# A nanobody against the FAD assembly factor SdhE

The surface of SdhE covered by this nanobody is largely helical, mixing acidic and basic side chains with a few hydrophobic ones. The target protein comes from Pseudomonadota. All structures and outcomes described here were computed from models of the interface, and none was measured.

Target sequence: MPQEIDPQARRRRVQYRANHRGTKEMDILLGRFADATLEQMTAGELVLFEQMLALPDPQLDGWIRGDQPPEIFADLIERIRAFHRF

Starting nanobody: QVQLVESGGGLVQAGDSLRVSCAGSGFTGPPVRMGWFRQAPGKEREFVASIGILGLIYYADSVRGRFTISRDNAESMMYLQMNSLKPEDTAVYYCAAYERFAPSARNAAYFAYWGQGTQVTVSS

In silico complex, binder last:
């Protein structure tokens, strides 16, 4: 069942998932970006970010560090890279 | 407000090269993605190429290897170098841009700003 109609609950869930990756480096890469940007995201942006956060961290780390991301995440990855100056 | 203005269109022979440009103004910062779309007479507008704020590029299959997109964020410019032109490349070429990240690098529905278009005609 689709869980989320309440955007604030989705925002809190996404913020939690971005900040609880299990390593300090990934918490910094994803969590600090989320902390700085989540309040400004549209509902569509939040859904996209949540979808990306469900993927394995080694894959996300590779995309953030320079690997070619899939098209669906291209803009989001570039924004994360820009945030961290990669 | 935001404006996008294309230039550099014209009439060329098949096999020739042509460079079209897009000048942007009125943005508060560099757009997240800029792109080129084209529309031939009687056809729907189609994606040609797009380029993200840090240079991540996507091309339509029909132009890959022949066209090169680039952007200059400092000058608010985007370019499309078109080599090995074919009559089927004949179209009005539109510059487009958006400022919010999207789940697609090629879907016209996400592009908020559009230019007036520049005509490219390739004769055989």
């Amino acid at each position: 069942m689709p869980q989320e109609i309440d955007p604030q609950a989705r925002r809190r869930r996404v913020q939690y998932r971005a900040n609880h990756r299990g390593t300090k480096e990934m918490d910094i890469l994803l969590g600090r970006f989320a902390d700085a940007t989540l309040e400004q995201m549209t509902a569509g942006e939040l859904v996209l970010f949540e979808q990306m956060l469900a993927l394995p961290d080694p894959q996300l780390d590779g995309w953030i560090r320079g690997d070619q991301p899939p098209e669906i995440f291209a803009d989001l990855i570039e924004r994360i890279r820009a945030f961290h100056r990669f | 407000q935001v404006q996008l203005v294309e230039s550099g269109g014209g009439l060329v022979q098949a096999g020739d090269s042509l460079r079209v440009s897009c000048a942007g103004s009125g943005f508060t910062g560099p757009p997240v993605r800029m792109g080129w779309f084209r529309q031939a007479p009687g056809k729907e507008r189609e994606f040609v190429a797009s380029i993200g704020i840090l240079g991540l590029i996507y091309y339509a299959d029909s132009v890959r290897g022949r066209f090169t997109i680039s952007r200059d964020n400092a000058e608010s410019m985007m370019y499309l170098q078109m080599n090995s032109l074919k009559p089927e490349d004949t179209a009005v070429y539109y510059c487009a841009a958006y400022e919010r990240f999207a789940p697609s690098a090629r879907n016209a529905a996400y592009f908020a700003y559009w230019g007036q278009g520049t005509q490219v005609t390739v004769s055989s």

Numbering runs sequentially along each chain and follows no antibody scheme. Each round altered the reference, meaning the best design so far, which at first was the starting nanobody.

## Round 1: Y98E

Y98E left the predicted hold on the target far looser. In CDR3, Y98 had packed against and hydrogen-bonded to target D75. The variant gave no reliable pose, but glutamate would plausibly replace that donor with a repelling charge.

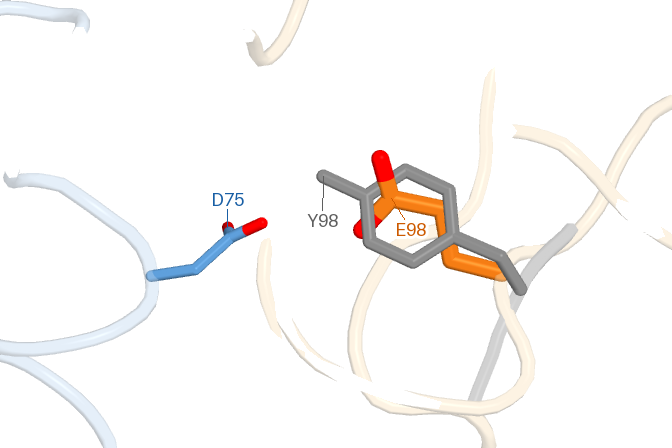
Y98E laid onto the earlier pose beside target D75, with the old side chain gray, the new one orange and target residues blue. The close-ups each come from a single predicted structure, whose polar contacts are dashed; the description keeps to bonds found in a majority of the models.

## Round 2: I53V+L54D+Y58R+A102I

I53V+L54D+Y58R+A102I sent predicted binding sharply downward. In CDR2, I53 and L54 had made backbone hydrogen bonds to target E78, and Y58 had lain against target E71 and A74. In CDR3, the A102 backbone had bonded to target D75. With no dependable pose, the loss could not be assigned to one change.

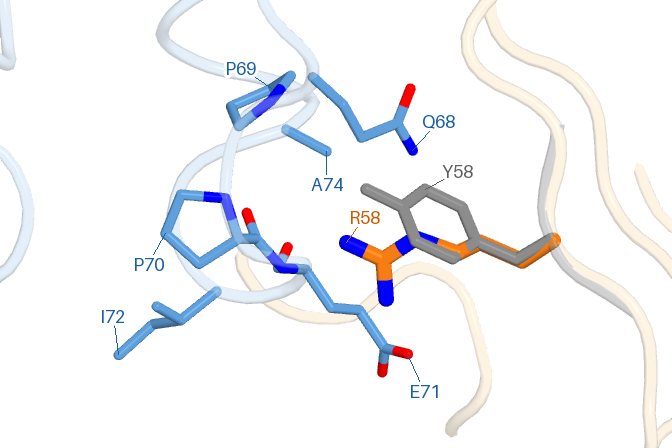
Y58R laid onto the earlier pose, near target P69, E71 and A74.

## Round 3: P103Q

With P103Q, the binder was predicted to grip worse. Both side chains at this CDR3 position rested on target L48, so the contacts did not explain the decline. Proline may have helped by restraining the loop's backbone.

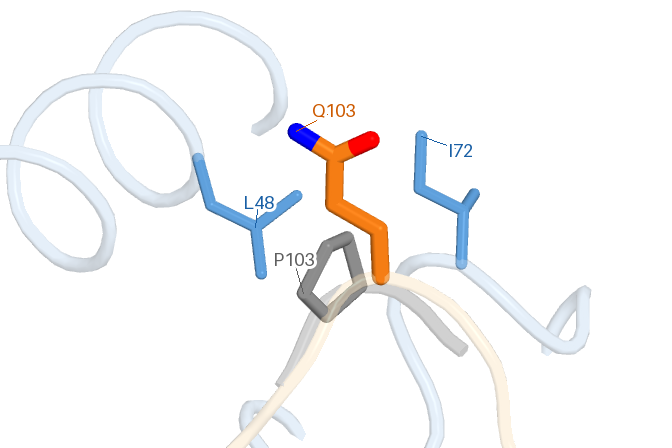
P103Q with target L48 and I72.

## Round 4: L56A

L56A loosened the modelled hold. In CDR2, leucine had covered target P69, A74 and E78, whereas alanine reached only E78 and was probably too short for this patch. Nearby, I53 gained packing on target E78, but L54 lost target A82 and Y58 lost its hydrogen bond to the backbone of target P69.

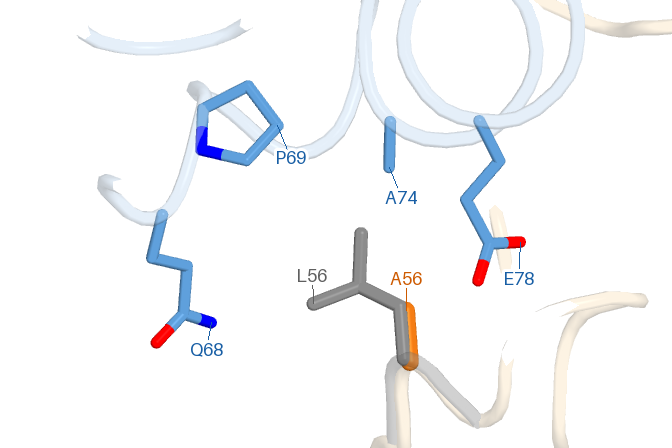
L56A with target P69, A74 and E78.

## Round 5: R100T+F101I+S104R+R106I

For R100T+F101I+S104R+R106I, the predicted direction was steeply downward. These CDR3 changes removed the salt bridges from R100 to target E45 and from R106 to target E71. They also replaced F101, which had nestled among target M41, E45, L48, D75, L76 and R79. Losing both bridges may have mattered, but no trustworthy pose emerged to separate the effects.

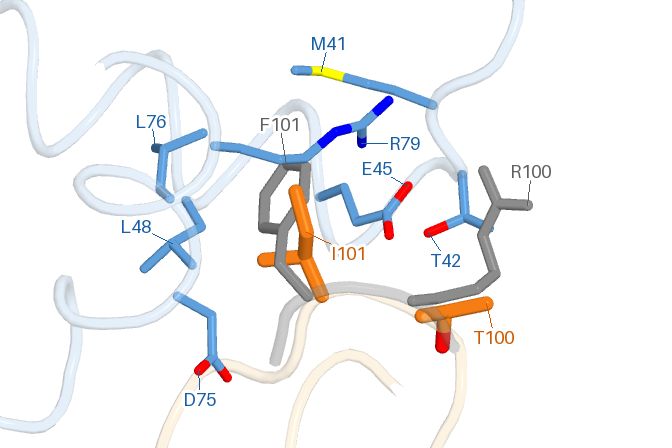
F101I and R100T near target E45, L48, L76 and R79.

## Round 6: P103H

P103H gave a poorer predicted grip. The proline had touched target L48, and the histidine variant could not be placed with confidence. Like glutamine, histidine may have allowed the loop too much freedom.

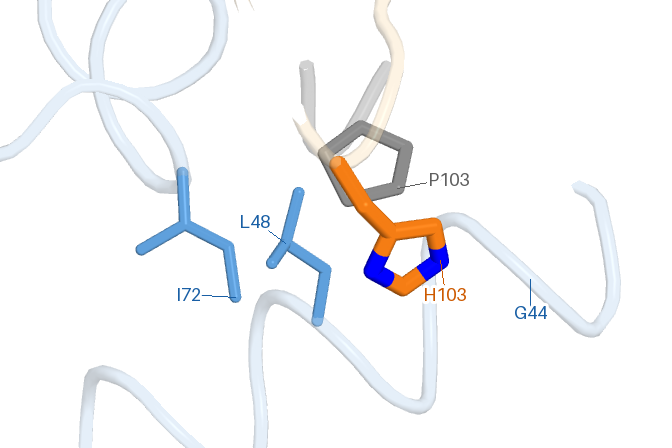
P103H with target G44, L48 and I72.

## Round 7: G52N+Y58R+F101Y+S104K

G52N+Y58R+F101Y+S104K made the computed hold much looser. G52 in CDR2 and S104 in CDR3 had only grazed target E78 and E71, respectively, and both became bulkier. Y58 lost the ring that lay on target A74, while F101 gained a hydroxyl in partly hydrophobic surroundings. The pose was uncertain and the cause unresolved.

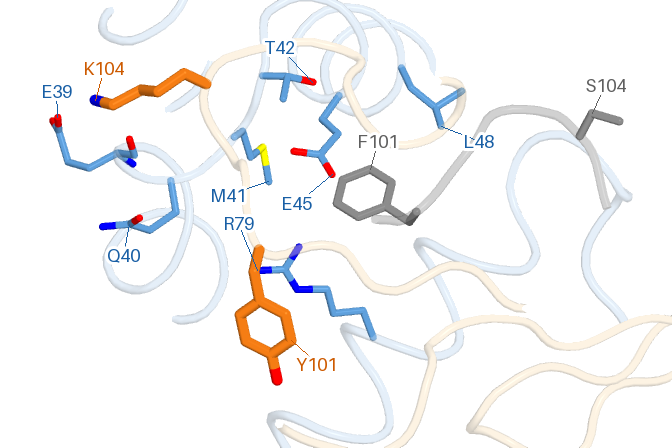
F101Y and S104K laid onto the earlier pose, near target M41, E45 and L48.

## Round 8: G52R+F101H+P103H+S104N

G52R+F101H+P103H+S104N drove predicted binding far down, again without a credible pose. P103H had already been unfavorable alone. A more polar ring at binder position 101, near target L48 and L76, may have added to the cost, as may larger residues at 52 and 104.

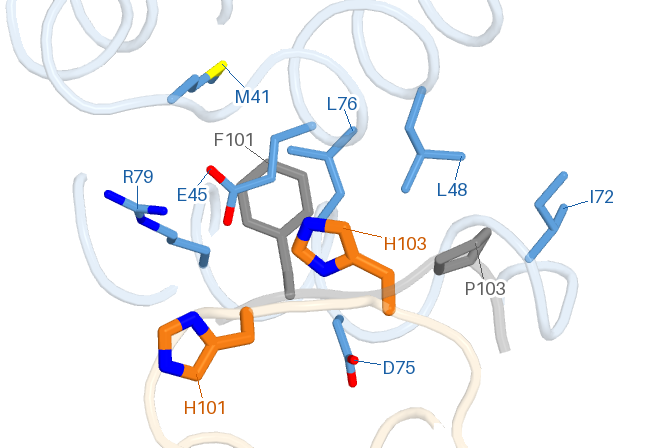
F101H and P103H laid onto the earlier pose, near target L48, I72 and L76.

## Round 9: P103V

With P103V, the binder was expected to grip far worse, and no pose was convincing. Valine is small and nonpolar, yet it could not stand in for proline beside target L48. This pointed to backbone shape as the likelier requirement.

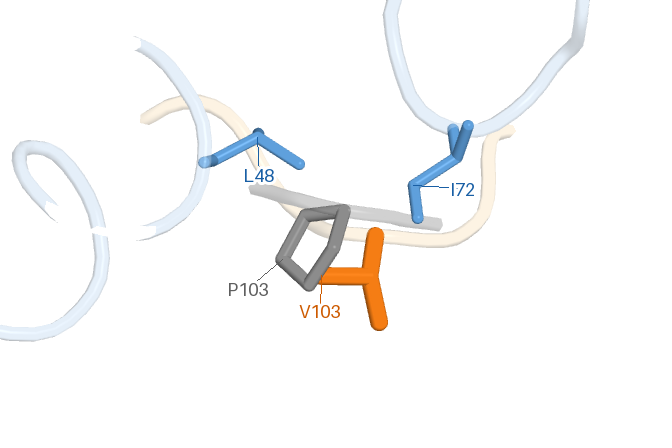
P103V with target L48 and I72.

## Round 10: R100S

R100S tightened the predicted hold and became the reference. Arginine had formed a salt bridge with target E45 and a hydrogen bond to the backbone of target Q40, whereas serine merely touched E45. However, the backbones of F101 and A105 gained hydrogen bonds to target E45 and E71, respectively, although Y58 lost its bond to target P69. CDR3 may have settled into a better position.

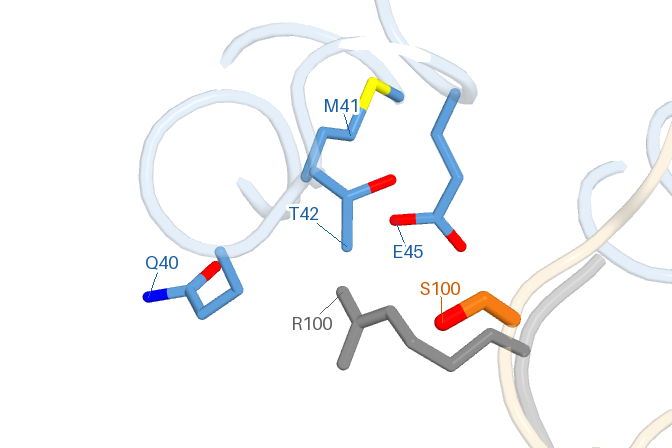
R100S with target Q40 and E45.

## Round 11: L54E

L54E moved modelled binding strongly downward. Glutamate kept leucine's contacts with target E78 and A82 but lost the packing against target R81, and S100 no longer touched target E45. A new charge near E78, with no salt bridge to offset it, was a plausible cause.

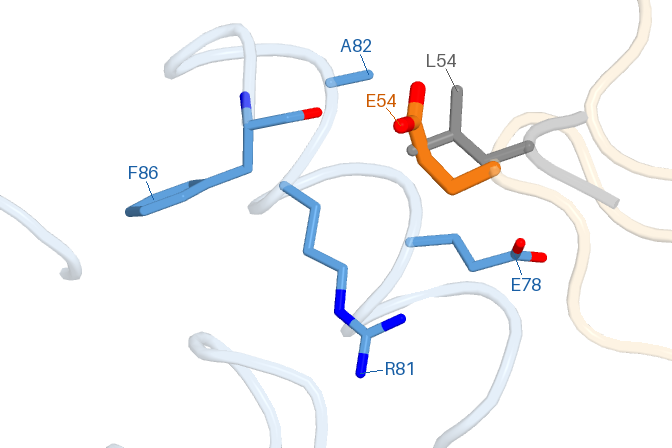
L54E with target E78, R81 and A82.

## Round 12: A102K

With A102K, the predicted grip improved, and the change was carried forward alongside R100S. The backbone hydrogen bond to target D75 persisted and no new contact appeared, so the contacts did not account for the gain. Lysine may have complemented the acidic surface from a distance.

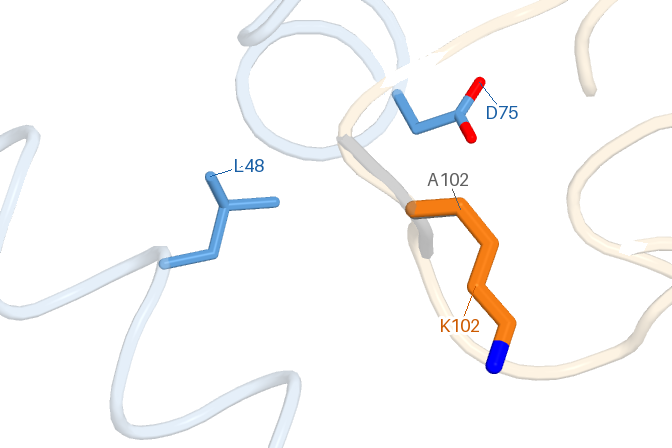
A102K with target L48 and D75.

## Round 13: V32T+L54E+S100R+F101I

V32T+L54E+S100R+F101I left the computed hold tighter, and all four changes entered the reference. In CDR1, T32 kept valine's packing on target D75 and added a hydrogen bond to target R79, which the P30 backbone now bonded as well. E54 formed a salt bridge with target R85, a partner it had lacked in round 11. R100 recovered its links to target Q40 and E45.

The smaller I101 gave up target M41 and L48 but retained E45, D75, L76 and R79. P103 also lost its packing on target L48, and I53 its backbone bond to target E78. The new polar contacts may have outweighed these losses, though no single change could be credited.

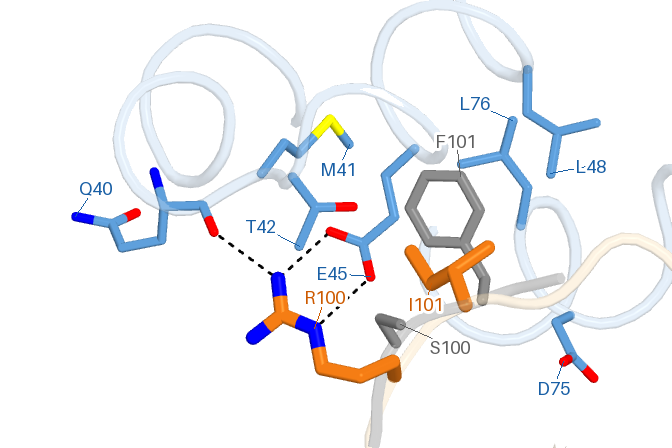
F101I and S100R near target Q40, E45, D75 and L76.

## Round 14: P103R

P103R turned predicted binding steeply downward. Proline had by now only brushed target L48, E71 and I72. With arginine the pose shifted, and the new residue lay against target G66, bonding backbone to backbone. That so lightly engaged a residue mattered this much again suggested a role in shaping CDR3.

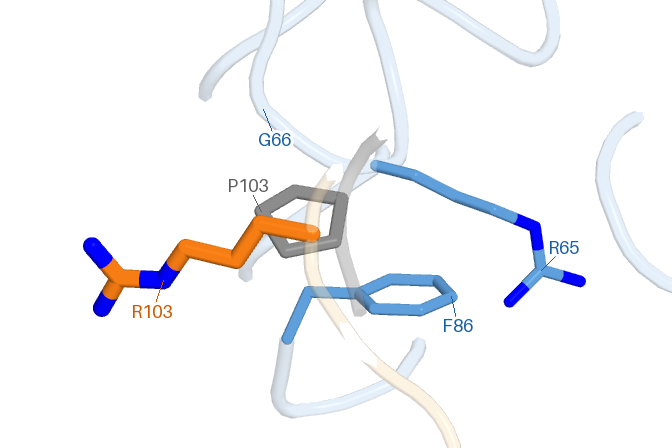
P103R with the old binder laid onto the new pose, near target R65, G66 and F86.

## Round 15: P30S

With P30S, the modelled grip was about the same, and the reference stood. This CDR1 position bonded to target R79 through its backbone, which serine supplied equally well.

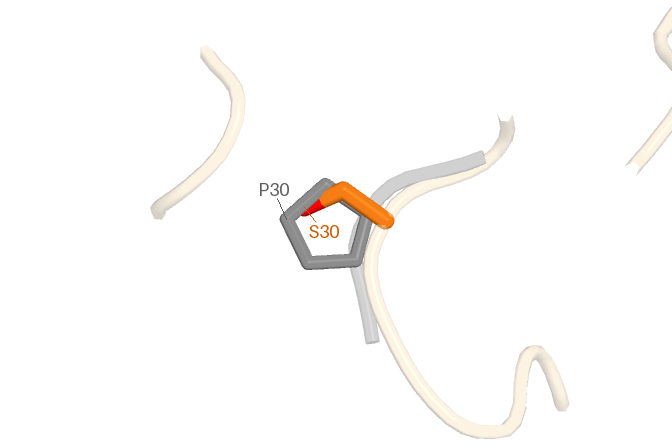
P30S, with no target residue close enough to be drawn.

## Round 16: I53V

I53V left the predicted hold much as it was and was not adopted. Valine preserved the packing on target E78 and also touched target R79. This tolerance suggested that the other changes caused the loss in round 2.

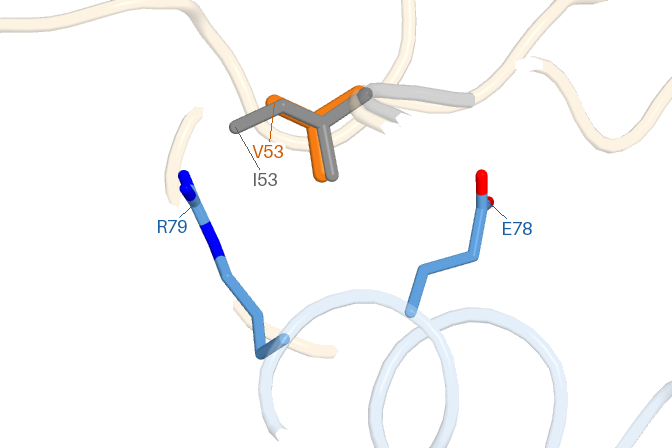
I53V with target E78 and R79.

## The resulting design

The best design was that of round 13, which differed from the start by V32T+L54E+F101I+A102K. It was predicted to bind far better than the starting nanobody, with a confidently modelled interface.

Final nanobody: QVQLVESGGGLVQAGDSLRVSCAGSGFTGPPTRMGWFRQAPGKEREFVASIGIEGLIYYADSVRGRFTISRDNAESMMYLQMNSLKPEDTAVYYCAAYERIKPSARNAAYFAYWGQGTQVTVSS

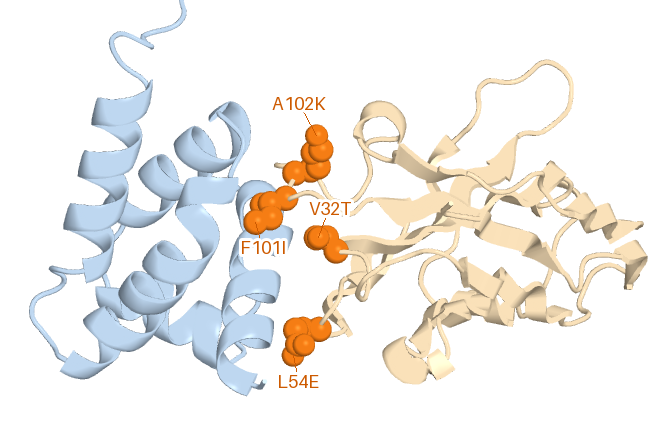
The final complex, with the target pale blue, the binder pale orange and side chains that differ from the start as orange spheres.

## What SdhE asks of a binder

The predictions favored donors and positive charges facing the target's acidic residues. Binder R33 paired with target D75 and E78, Y98 with D75, R106 with E71 and R100 with E45, although serine at 100 was preferable in one background. Lysine was favored over alanine at binder position 102. Backbone hydrogen bonds from CDR2 to target E78, and from CDR3 to target E45, E71 and D75, supported these side chains.

The modelled interface also favored nonpolar bulk: leucine at binder position 56 over target P69 and A74, the Y58 ring beside it, and phenylalanine or isoleucine at 101 against target L76 and R79. Threonine at 32 and glutamate at 54 engaged target R79 and R85, but were favored only as part of a combination. Binder positions 30 and 53 tolerated the modest changes tried.

The predictions argued against an acid at binder position 98, shortening L56, placing glutamate at 54 without a basic partner, and replacing P103, where every substitute tried fared worse.